# Substitutions in a minibinder against a Paraburkholderia MarR family regulator

The target is a MarR family winged helix-turn-helix transcriptional regulator from Paraburkholderia.

Target sequence: MTTDLEQRFGFLIADVGRLCGKRYDDLAKASVDLTRAQARIIAYLAHYGDMNQVSLAQRLEVAPISAGRLLERLEEKGWVARAANPNDRRELQVSLTPKAEAVLTAARRVGDEVQAEALAGFTPEEAEQFSQMLQRVRANLGPLVER

Starting minibinder: SSVPDEQFELLEMVIRNRVDEDMPIRRDGDSLIATANRSDYEEALILADRNAVIRKLTLLSEDGDRYVVRIEPASLEEADLRIQVNGLMGLLYG

Folding the sequences together gives this model.
């Protein structure tokens, strides 16, 4: 089976994902010194609200120690605060600070810029159809991975 | 070293495909040594935790935006390693 490797669905998804991430880093560096992983964490906290560090690690699909390493930089920048969990003082509750509002706005703007570059030449109808197709793929795979 | 050369080649391919295609990587005994900027270091941390092909990632130094890491390959049987690498590279899955 020597089908064109670069056109296989799995290869394309991985490549496009990496390229979008690299573009994100380049554009974010010019504005807020924000990495793509940091943006993802801030977006998760903004969407899901405060959560403990173990729960955040689970959402990121990383070990708790790795989540802690990622959060250290965000805490140094004043975007995230960590505090002892009232129900388990060894467990840290993670929250966005008020300072993170501007960063979240910038992160969303950078994401919009990456999308505009990635979809250059698409009509508005094509862009919407592509988004809907991607959402359908996610709906098909999500329940299978989570079992 | 006791780790086959092929296993290191597969691990490098995964890192370049998933993190950065031009990442400086060299072999050091039974490990790889990679140099990354902060964002690529963060993605390598995530890759290591999400995937069975990496046993451990250790930060050796941090100086500004330069991160030097040691990446230890997983102790997988070769058949299992190839399945995991092929999946990560999109080689077996559509």
């Amino acid at each position: 089976m020597t089908t064109d490797l670069e056109q296989r669905f799995g290869f394309l998804i991985a490549d496009v994902g990496r390229l979008c991430g690299k573009r994100y880093d380049d554009l974010a560096k010019a504005s807020v010194d924000l990495t793509r992983a940091q943006a993802r964490i801030i977006a998760y906290l903004a969407h899901y609200g405060d959560m403990n560090q173990v729960s955040l690690a689970q959402r990121l699909e990383v070990a708790p120690i790795s989540a802690g390493r990622l959060l250290e930089r965000l805490e140094e920048k004043g975007w995230v605060a960590r505090a002892a969990n009232p129900n388990d003082r060894r467990e840290l509750q993670v929250s966005l600070t008020p300072k993170a509002e501007a960063v979240l706005t910038a992160a969303r703007r950078v994401g919009d810029e990456v999308q505009a570059e990635a979809l250059a030449g698409f009509t508005p109808e094509e862009a919407e159809q592509f988004s809907q197709m991607l959402q359908r793929v996610r709906a098909n795979l999500g329940p299978l991975v989570e079992r | 070293s006791s780790v086959p050369d092929e296993q290191f080649e597969l691990l490098e391919m995964v890192i370049r495909n998933r993190v950065d295609e031009d990442m400086p990587i060299r072999r050091d005994g039974d490990s790889l040594i990679a140099t990354a900027n902060r964002s690529d270091y963060e993605e390598a941390l995530i890759l290591a935790d999400r995937n069975a092909v990496i046993r451990k990632l250790t930060l050796l130094s941090e100086d500004g935006d330069r991160y030097v890491v040691r990446i230890e390959p997983a102790s997988l049987e070769e058949a299992d390693l190839r399945i995991q690498v092929n999946g990560l590279m999109g080689l077996l899955y559509g």

All structures and outcomes here were computed rather than measured, with each effect judged by comparing predicted interfaces.

## 1. Asn17His and Arg26Lys

Asn17His with Arg26Lys left predicted affinity about level. In the binder's first helix, His17 kept the backbone hydrogen bond that Asn17 had made to target Arg18. It also hydrogen-bonded to the backbone of target Phe11 and rested against Phe11, Ala14 and Asp15, yet these additions brought no clear gain. Binder position 26, in the first strand, made no consistent contact with either side chain. The starting design remained the running best.

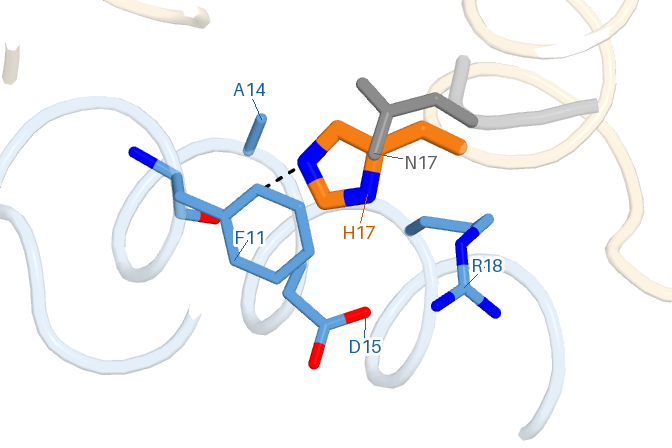
Asn17His beside target Phe11, Ala14, Asp15 and Arg18, with the old side chain in gray, the new one in orange and target residues in blue. In every panel, a dashed line is a polar contact in that particular model; some don't hold up in repeat predictions, and the text doesn't count them.

## 2. Leu45Tyr and Ile46Tyr

With Leu45Tyr and Ile46Tyr, the binder was far less likely to bind, by the model. In its second helix, Leu45 had lain against target Arg69, and Ile46 against target Val62 and Leu70. The variant could not be placed reliably and was dropped. Two bulky rings may have crowded a surface suited to smaller aliphatic side chains.

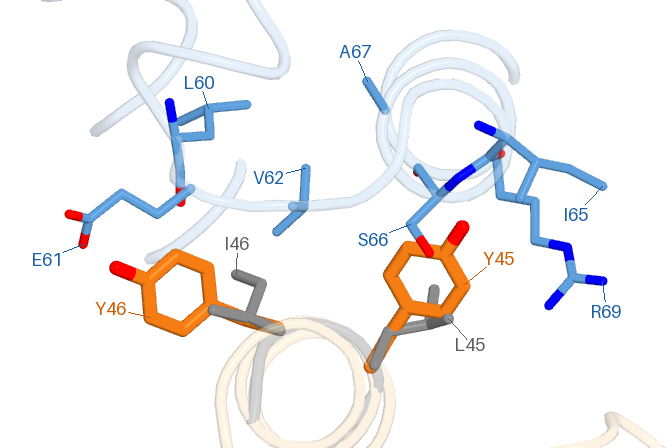
Leu45Tyr and Ile46Tyr laid onto the earlier design's pose, near target Val62, Ser66 and Arg69.

## 3. Ile46Met and Glu62Tyr

Predicted affinity fell sharply with Ile46Met and Glu62Tyr. Binder Ile46 had supplied hydrophobic contact with target Val62 and Leu70, while binder Glu62, in the third strand, had formed a salt bridge with target Arg73. Tyrosine cannot replace that charge, but with no dependable complex to inspect, neither substitution could be singled out. Both were discarded.

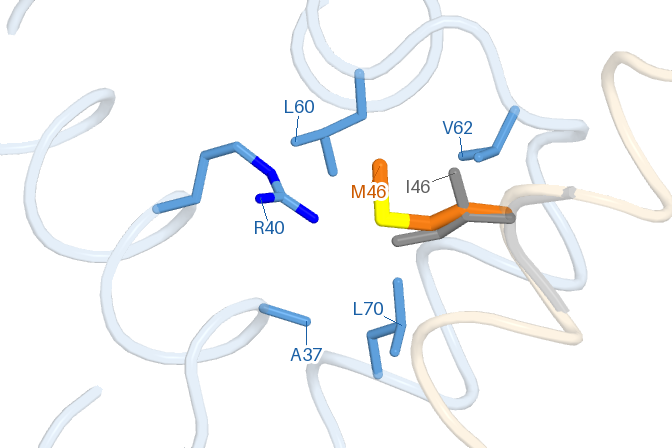
Ile46Met laid onto the earlier design's pose, near target Ala37, Val62 and Leu70.

## 4. Ser39Asn

Ser39Asn came out far behind in the prediction. Early in the binder's second helix, Ser39 had hydrogen-bonded to target Asp25 and Arg36 while sitting against Thr35. With asparagine, the model found no convincing arrangement. Both side chains are polar, so the site probably depended on serine's small size and the exact reach of its hydroxyl. Ser39 stayed.

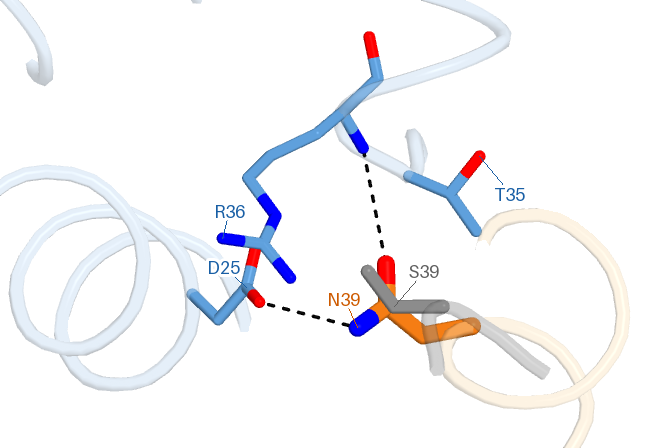
Ser39Asn with target Asp25, Thr35 and Arg36.

## 5. Arg38Met and Tyr41Lys

The modelled interaction got much weaker with Arg38Met and Tyr41Lys, both in the second helix. Binder Arg38 had leaned on target Thr35 and Arg73, despite sharing the latter's charge, and Tyr41 had only grazed target Arg69. Methionine removed one positive charge, but lysine added another, possibly too near Arg69. The variant's placement was too uncertain to confirm this, and it was set aside.

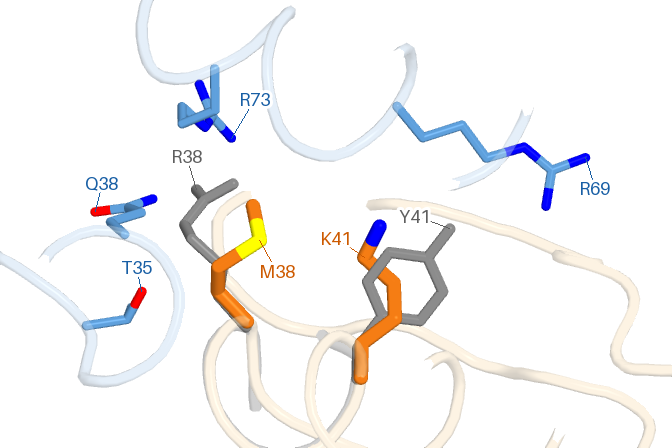
Arg38Met and Tyr41Lys laid onto the earlier design's pose, near target Thr35, Gln38, Arg69 and Arg73.

## 6. Leu45Tyr and Leu57Trp

Leu45Tyr combined with Leu57Trp lowered predicted affinity. Where Leu45 had rested on target Arg69, Tyr45 hydrogen-bonded to Ser66 and Arg69 and pressed against Ser66 and Leu70. Trp57, in the third strand, lost leucine's faint contact with Arg69.

Elsewhere, binder Ser39 gained a hydrogen bond to the backbone of target Arg36, but binder Glu43 lost its salt bridge to that arginine. Binder Glu42 and Asp49 also lost packing against target Ala37 and Ala63, respectively. The new contacts may have come at the expense of fit along the helix, and the pair was not kept.

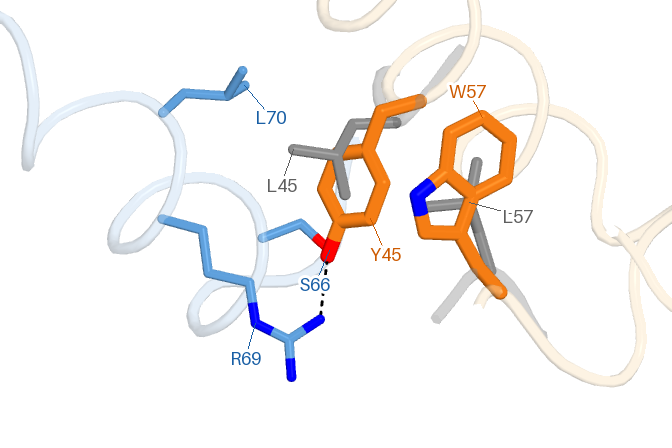
Leu45Tyr and Leu57Trp with target Ser66, Arg69 and Leu70.

## 7. Arg50Gln and Gly90Arg

Arg50Gln and Gly90Arg put the variant far behind in the prediction. In the second helix, Gln50 retained arginine's hydrogen bond to the backbone of target Leu60 and its contact with Glu61. It traded the Glu61 salt bridge for a bond to that residue's backbone and removed a positive charge near target Arg40.

In the third helix, Gly90 had skimmed target Arg8, Gly10 and Phe11, whereas Arg90 paired with Glu61. Binder Glu42 lost contact with target Ala37, and Leu45 with target Arg69. These shifts did not clearly explain so large a drop. The running best was unchanged.

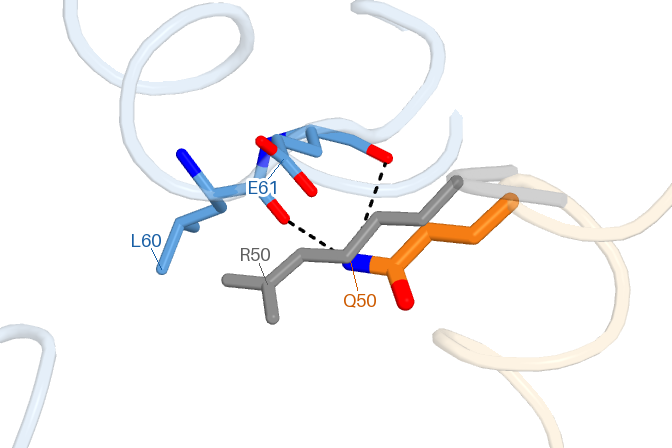
Arg50Gln with target Leu60 and Glu61.

## 8. Asp49Met and Gly90Phe

Binding became far less likely, by the model, with Asp49Met and Gly90Phe. Binder Asp49, in the second helix, had nestled against target Val62 and Ala63, hydrogen-bonding to the Ala63 backbone and to Ser66. Methionine is poorly suited to those bonds, and phenylalanine added bulk where Gly90 had approached target Phe11. Either could explain why no reliable complex emerged, and neither was retained.

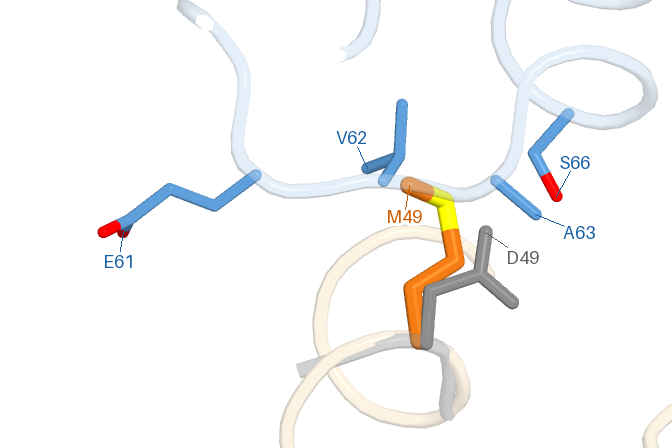
Asp49Met laid onto the earlier design's pose, near target Glu61, Val62, Ala63 and Ser66.

## 9. Glu43Trp

Glu43Trp caused a steep fall in predicted affinity. Binder Glu43, in the second helix, had lain along target Arg36 and formed a salt bridge with it. The tryptophan variant had no trustworthy placement, suggesting that a large neutral ring could not stand in for a flexible acid beside this arginine. Glu43 was kept.

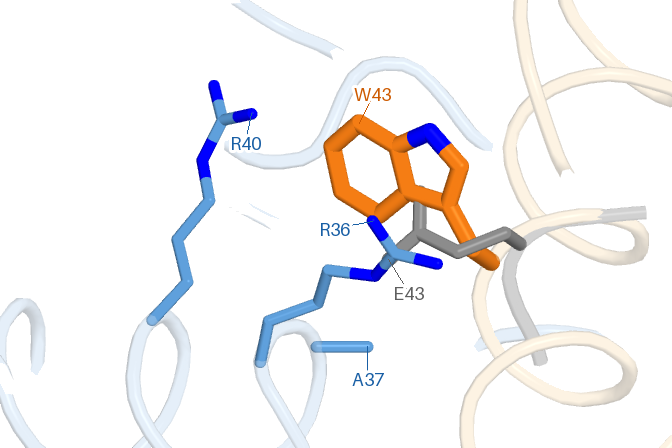
Glu43Trp with target Arg36, Ala37 and Arg40.

## 10. Asn17His and Arg18His

The modelled interaction got stronger with Asn17His and Arg18His. His17 again kept its backbone bond to target Arg18 while adding the bond to Phe11 and packing against Phe11, Ala14 and Asp15. Next to it in the first helix, the binder's Arg18 had brushed the target's Arg18, and His18 lightly touched both that residue and Ala14. Binder Leu45 gained contact with target Ser66 and Leu70, and Leu92 with target Phe11, while Glu42 lost target Ala37.

Because His17 had brought no clear gain in variant 1, His18 probably mattered, perhaps by easing repulsion between the arginines, though it was not tested alone. This variant became the running best.

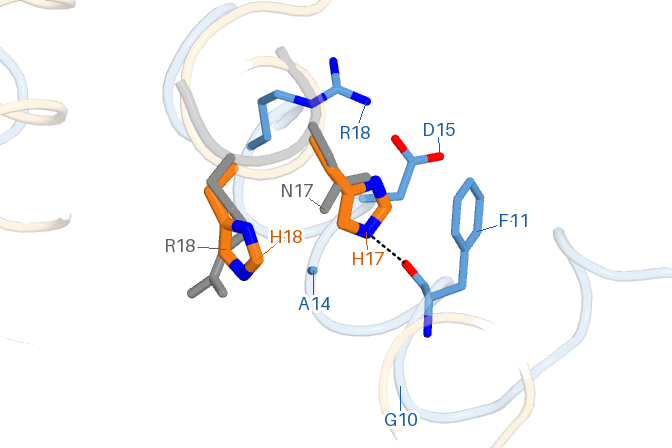
Asn17His and Arg18His with target Phe11, Ala14, Asp15 and Arg18.

## 11. Glu42Asp and Asp49Leu

Glu42Asp with Asp49Leu came out far behind the running best in the prediction. Binder Glu42, in the second helix, had hydrogen-bonded to target Thr35 and Gln38 and lain against both, as well as Leu70. Aspartate kept the charge but shortened the reach, while Leu49 could not reproduce the side-chain hydrogen bonding of Asp49 at target Ala63 and Ser66. The model could not settle on a complex, and the pair was dropped with the cause unresolved.

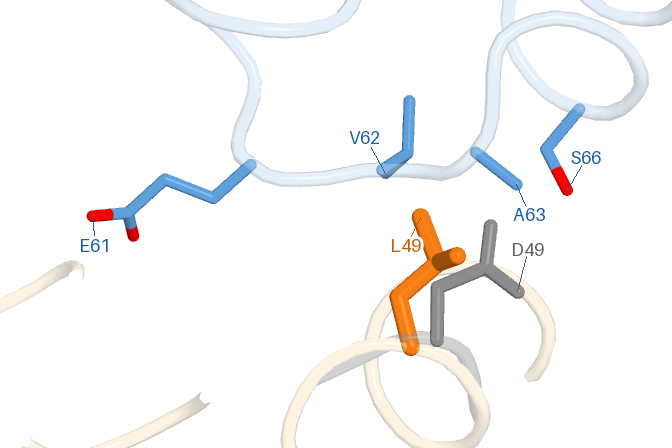
Asp49Leu laid onto the earlier design's pose, near target Glu61, Val62, Ala63 and Ser66.

## 12. Tyr67Leu

Tyr67Leu made little difference to predicted affinity. In the binder's fourth strand, Tyr67 had only just reached target Arg73, and leucine made no lasting contact. Binder Arg50 gained a bond to the backbone of target Glu61, while Arg38 lost packing against target Thr35, and Leu45 against Ser66 and Leu70. The ring appeared dispensable, but the running best kept it.

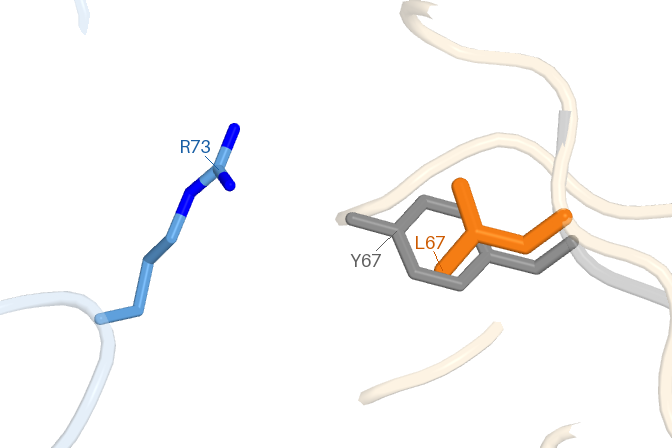
Tyr67Leu with target Arg73.

## 13. Ile46Met

On its own, Ile46Met finished about even in the prediction. Methionine covered target Val62 and Leu70 as isoleucine had, although binder Arg50 lost its salt bridge to target Glu61. This tolerance for a flexible hydrophobic chain pointed toward Glu62Tyr as the trouble in variant 3, with the caveat that the parent designs differed. Ile46 remained in place.

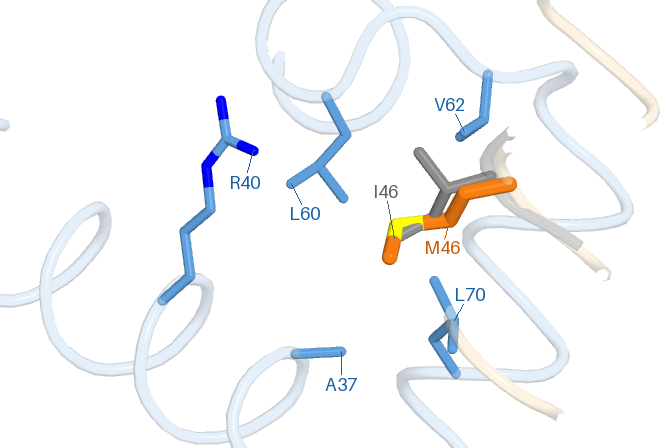
Ile46Met with target Ala37, Val62 and Leu70.

## 14. Glu21Arg and Arg38Glu

Predicted affinity rose with Glu21Arg and Arg38Glu. Binder Arg38 had placed its positive charge close to target Arg73. Glu38 formed a salt bridge there instead, added a hydrogen bond to target Gln38 and kept the contact with Thr35. Binder position 21, in a loop, only skirted target Arg18 before and after. Binder His18 settled against target Ala14, while Arg50 lost both its Glu61 salt bridge and its unfavorable closeness to target Arg40.

Turning repulsion into attraction at position 38 was the likeliest explanation, although the substitutions were not separated. Both were carried forward in the new running best.

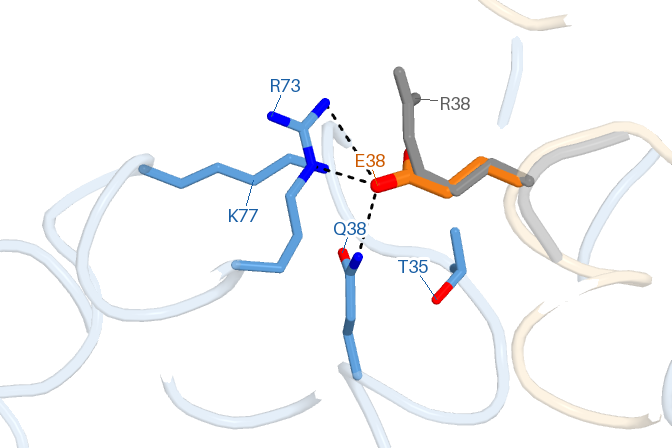
Arg38Glu with target Thr35, Gln38, Arg73 and Lys77.

## 15. His18Leu and Ile46Val

His18Leu and Ile46Val weakened the modelled interaction. Leu18 touched target Ala14 as histidine had, but the shorter Val46 reached only target Val62, losing Leu70. Binder Leu45 also slipped off target Ser66. New links from binder Glu62 and Tyr67 to target Arg73, and from Arg50 to the Glu61 backbone, did not compensate. Thinner hydrophobic packing was a plausible cause, though Leu18 could have contributed. Neither was adopted.

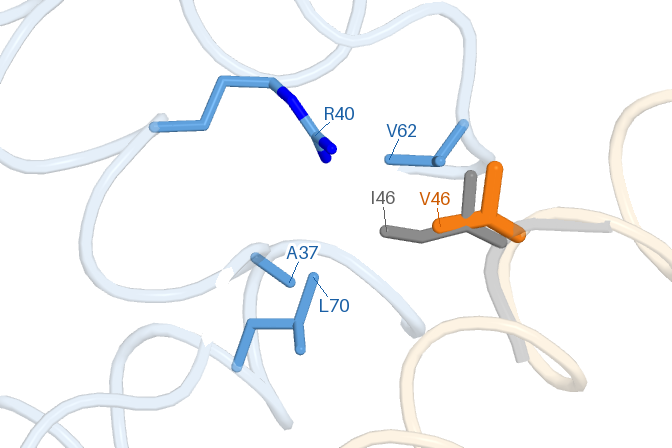
Ile46Val with target Ala37, Arg40, Val62 and Leu70.

## 16. Val68Thr

With Val68Thr, the binder was about as likely to bind as before, by the model. Neither side chain engaged the target consistently from this position in the fourth strand, and threonine is close to valine in shape. Binder Arg50 gained a bond to the backbone of target Glu61 without evident benefit, so the running best stood.

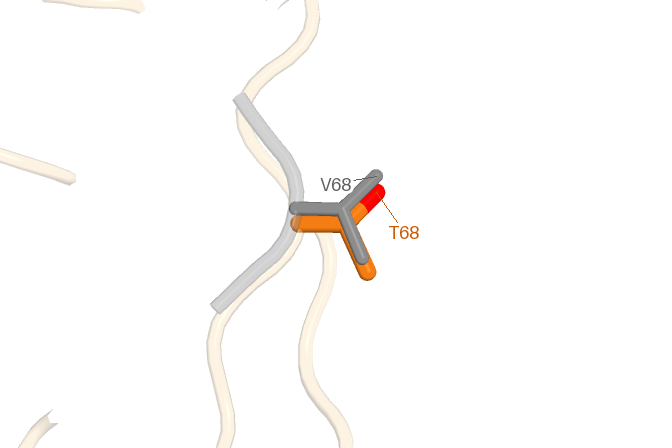
Val68Thr, with no target residue close enough to be drawn.

## 17. Pro4Arg

Pro4Arg came out ahead in the prediction. Neither proline nor arginine made regular contact with the target from this spot in the binder's first helix, so the contacts did not explain the gain. An indirect effect on the helix was possible. The variant became the running best.

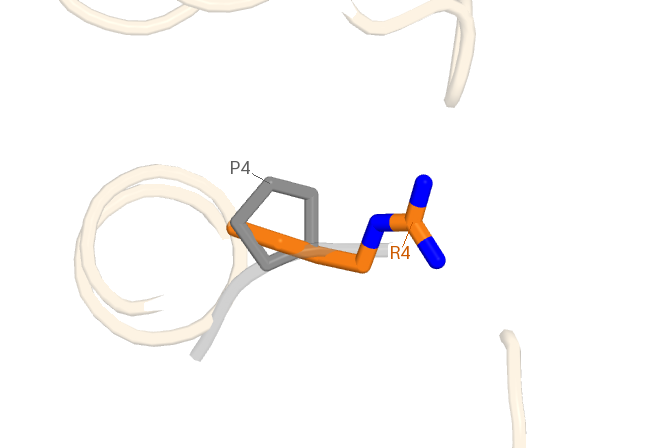
Pro4Arg, with no target residue close enough to be drawn.

## The resulting design

Variant 17 was the best overall, carrying Pro4Arg, Asn17His, Arg18His, Glu21Arg and Arg38Glu. Its predicted affinity was far above that of the starting design, and its interface was modelled with confidence.

Final sequence: SSVRDEQFELLEMVIRHHVDRDMPIRRDGDSLIATANESDYEEALILADRNAVIRKLTLLSEDGDRYVVRIEPASLEEADLRIQVNGLMGLLYG

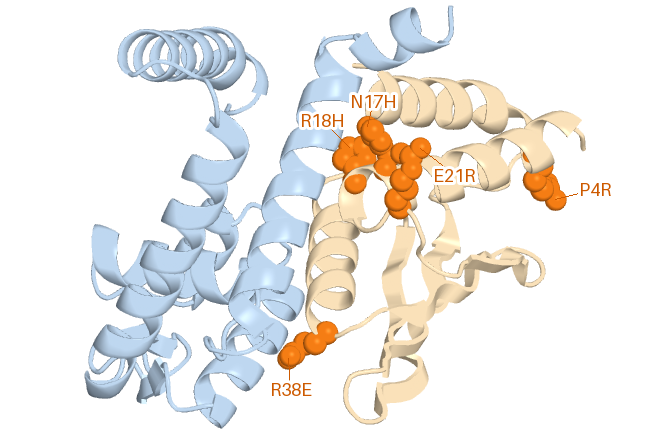
The whole final complex, with the target in pale blue, the binder in pale orange and the side chains that differ from the start as orange spheres.

## What this target wants from a binder

The predictions favored an acidic face on the binder's second helix. Glu38 paired with target Arg73, Asp40 with Lys22 and Arg36, and Glu43 with Arg36 and Arg40, while the loop residue Asp20 also engaged Lys22. Hydrogen bonds came from a small Ser39 at target Asp25 and Arg36, Glu42 at Thr35 and Gln38, Asp49 at Ala63 and Ser66, and Arg50 at the Leu60 backbone.

Between these polar anchors, the model favored medium-sized hydrophobic side chains: leucine at binder position 45, and isoleucine or methionine at 46, against target Val62. In the first helix it favored histidines at 17 and 18, over target Phe11, Ala14 and Asp15. Binder Tyr93 extended the interface to target Leu5 and Arg8. Arginine at binder position 4 was also preferred, for reasons that remained unclear.

The clearest changes to avoid, by the predictions, were Ser39Asn and Glu43Trp. Paired substitutions gave less certain warnings against positive charge facing target Arg73, tyrosine at binder positions 45 or 46, valine at 46, a shorter acid at 42, hydrophobic residues at 49 and bulk at 90. Extra contacts alone did not ensure a stronger modelled interaction, and the variants that advanced kept the second helix's main polar anchors.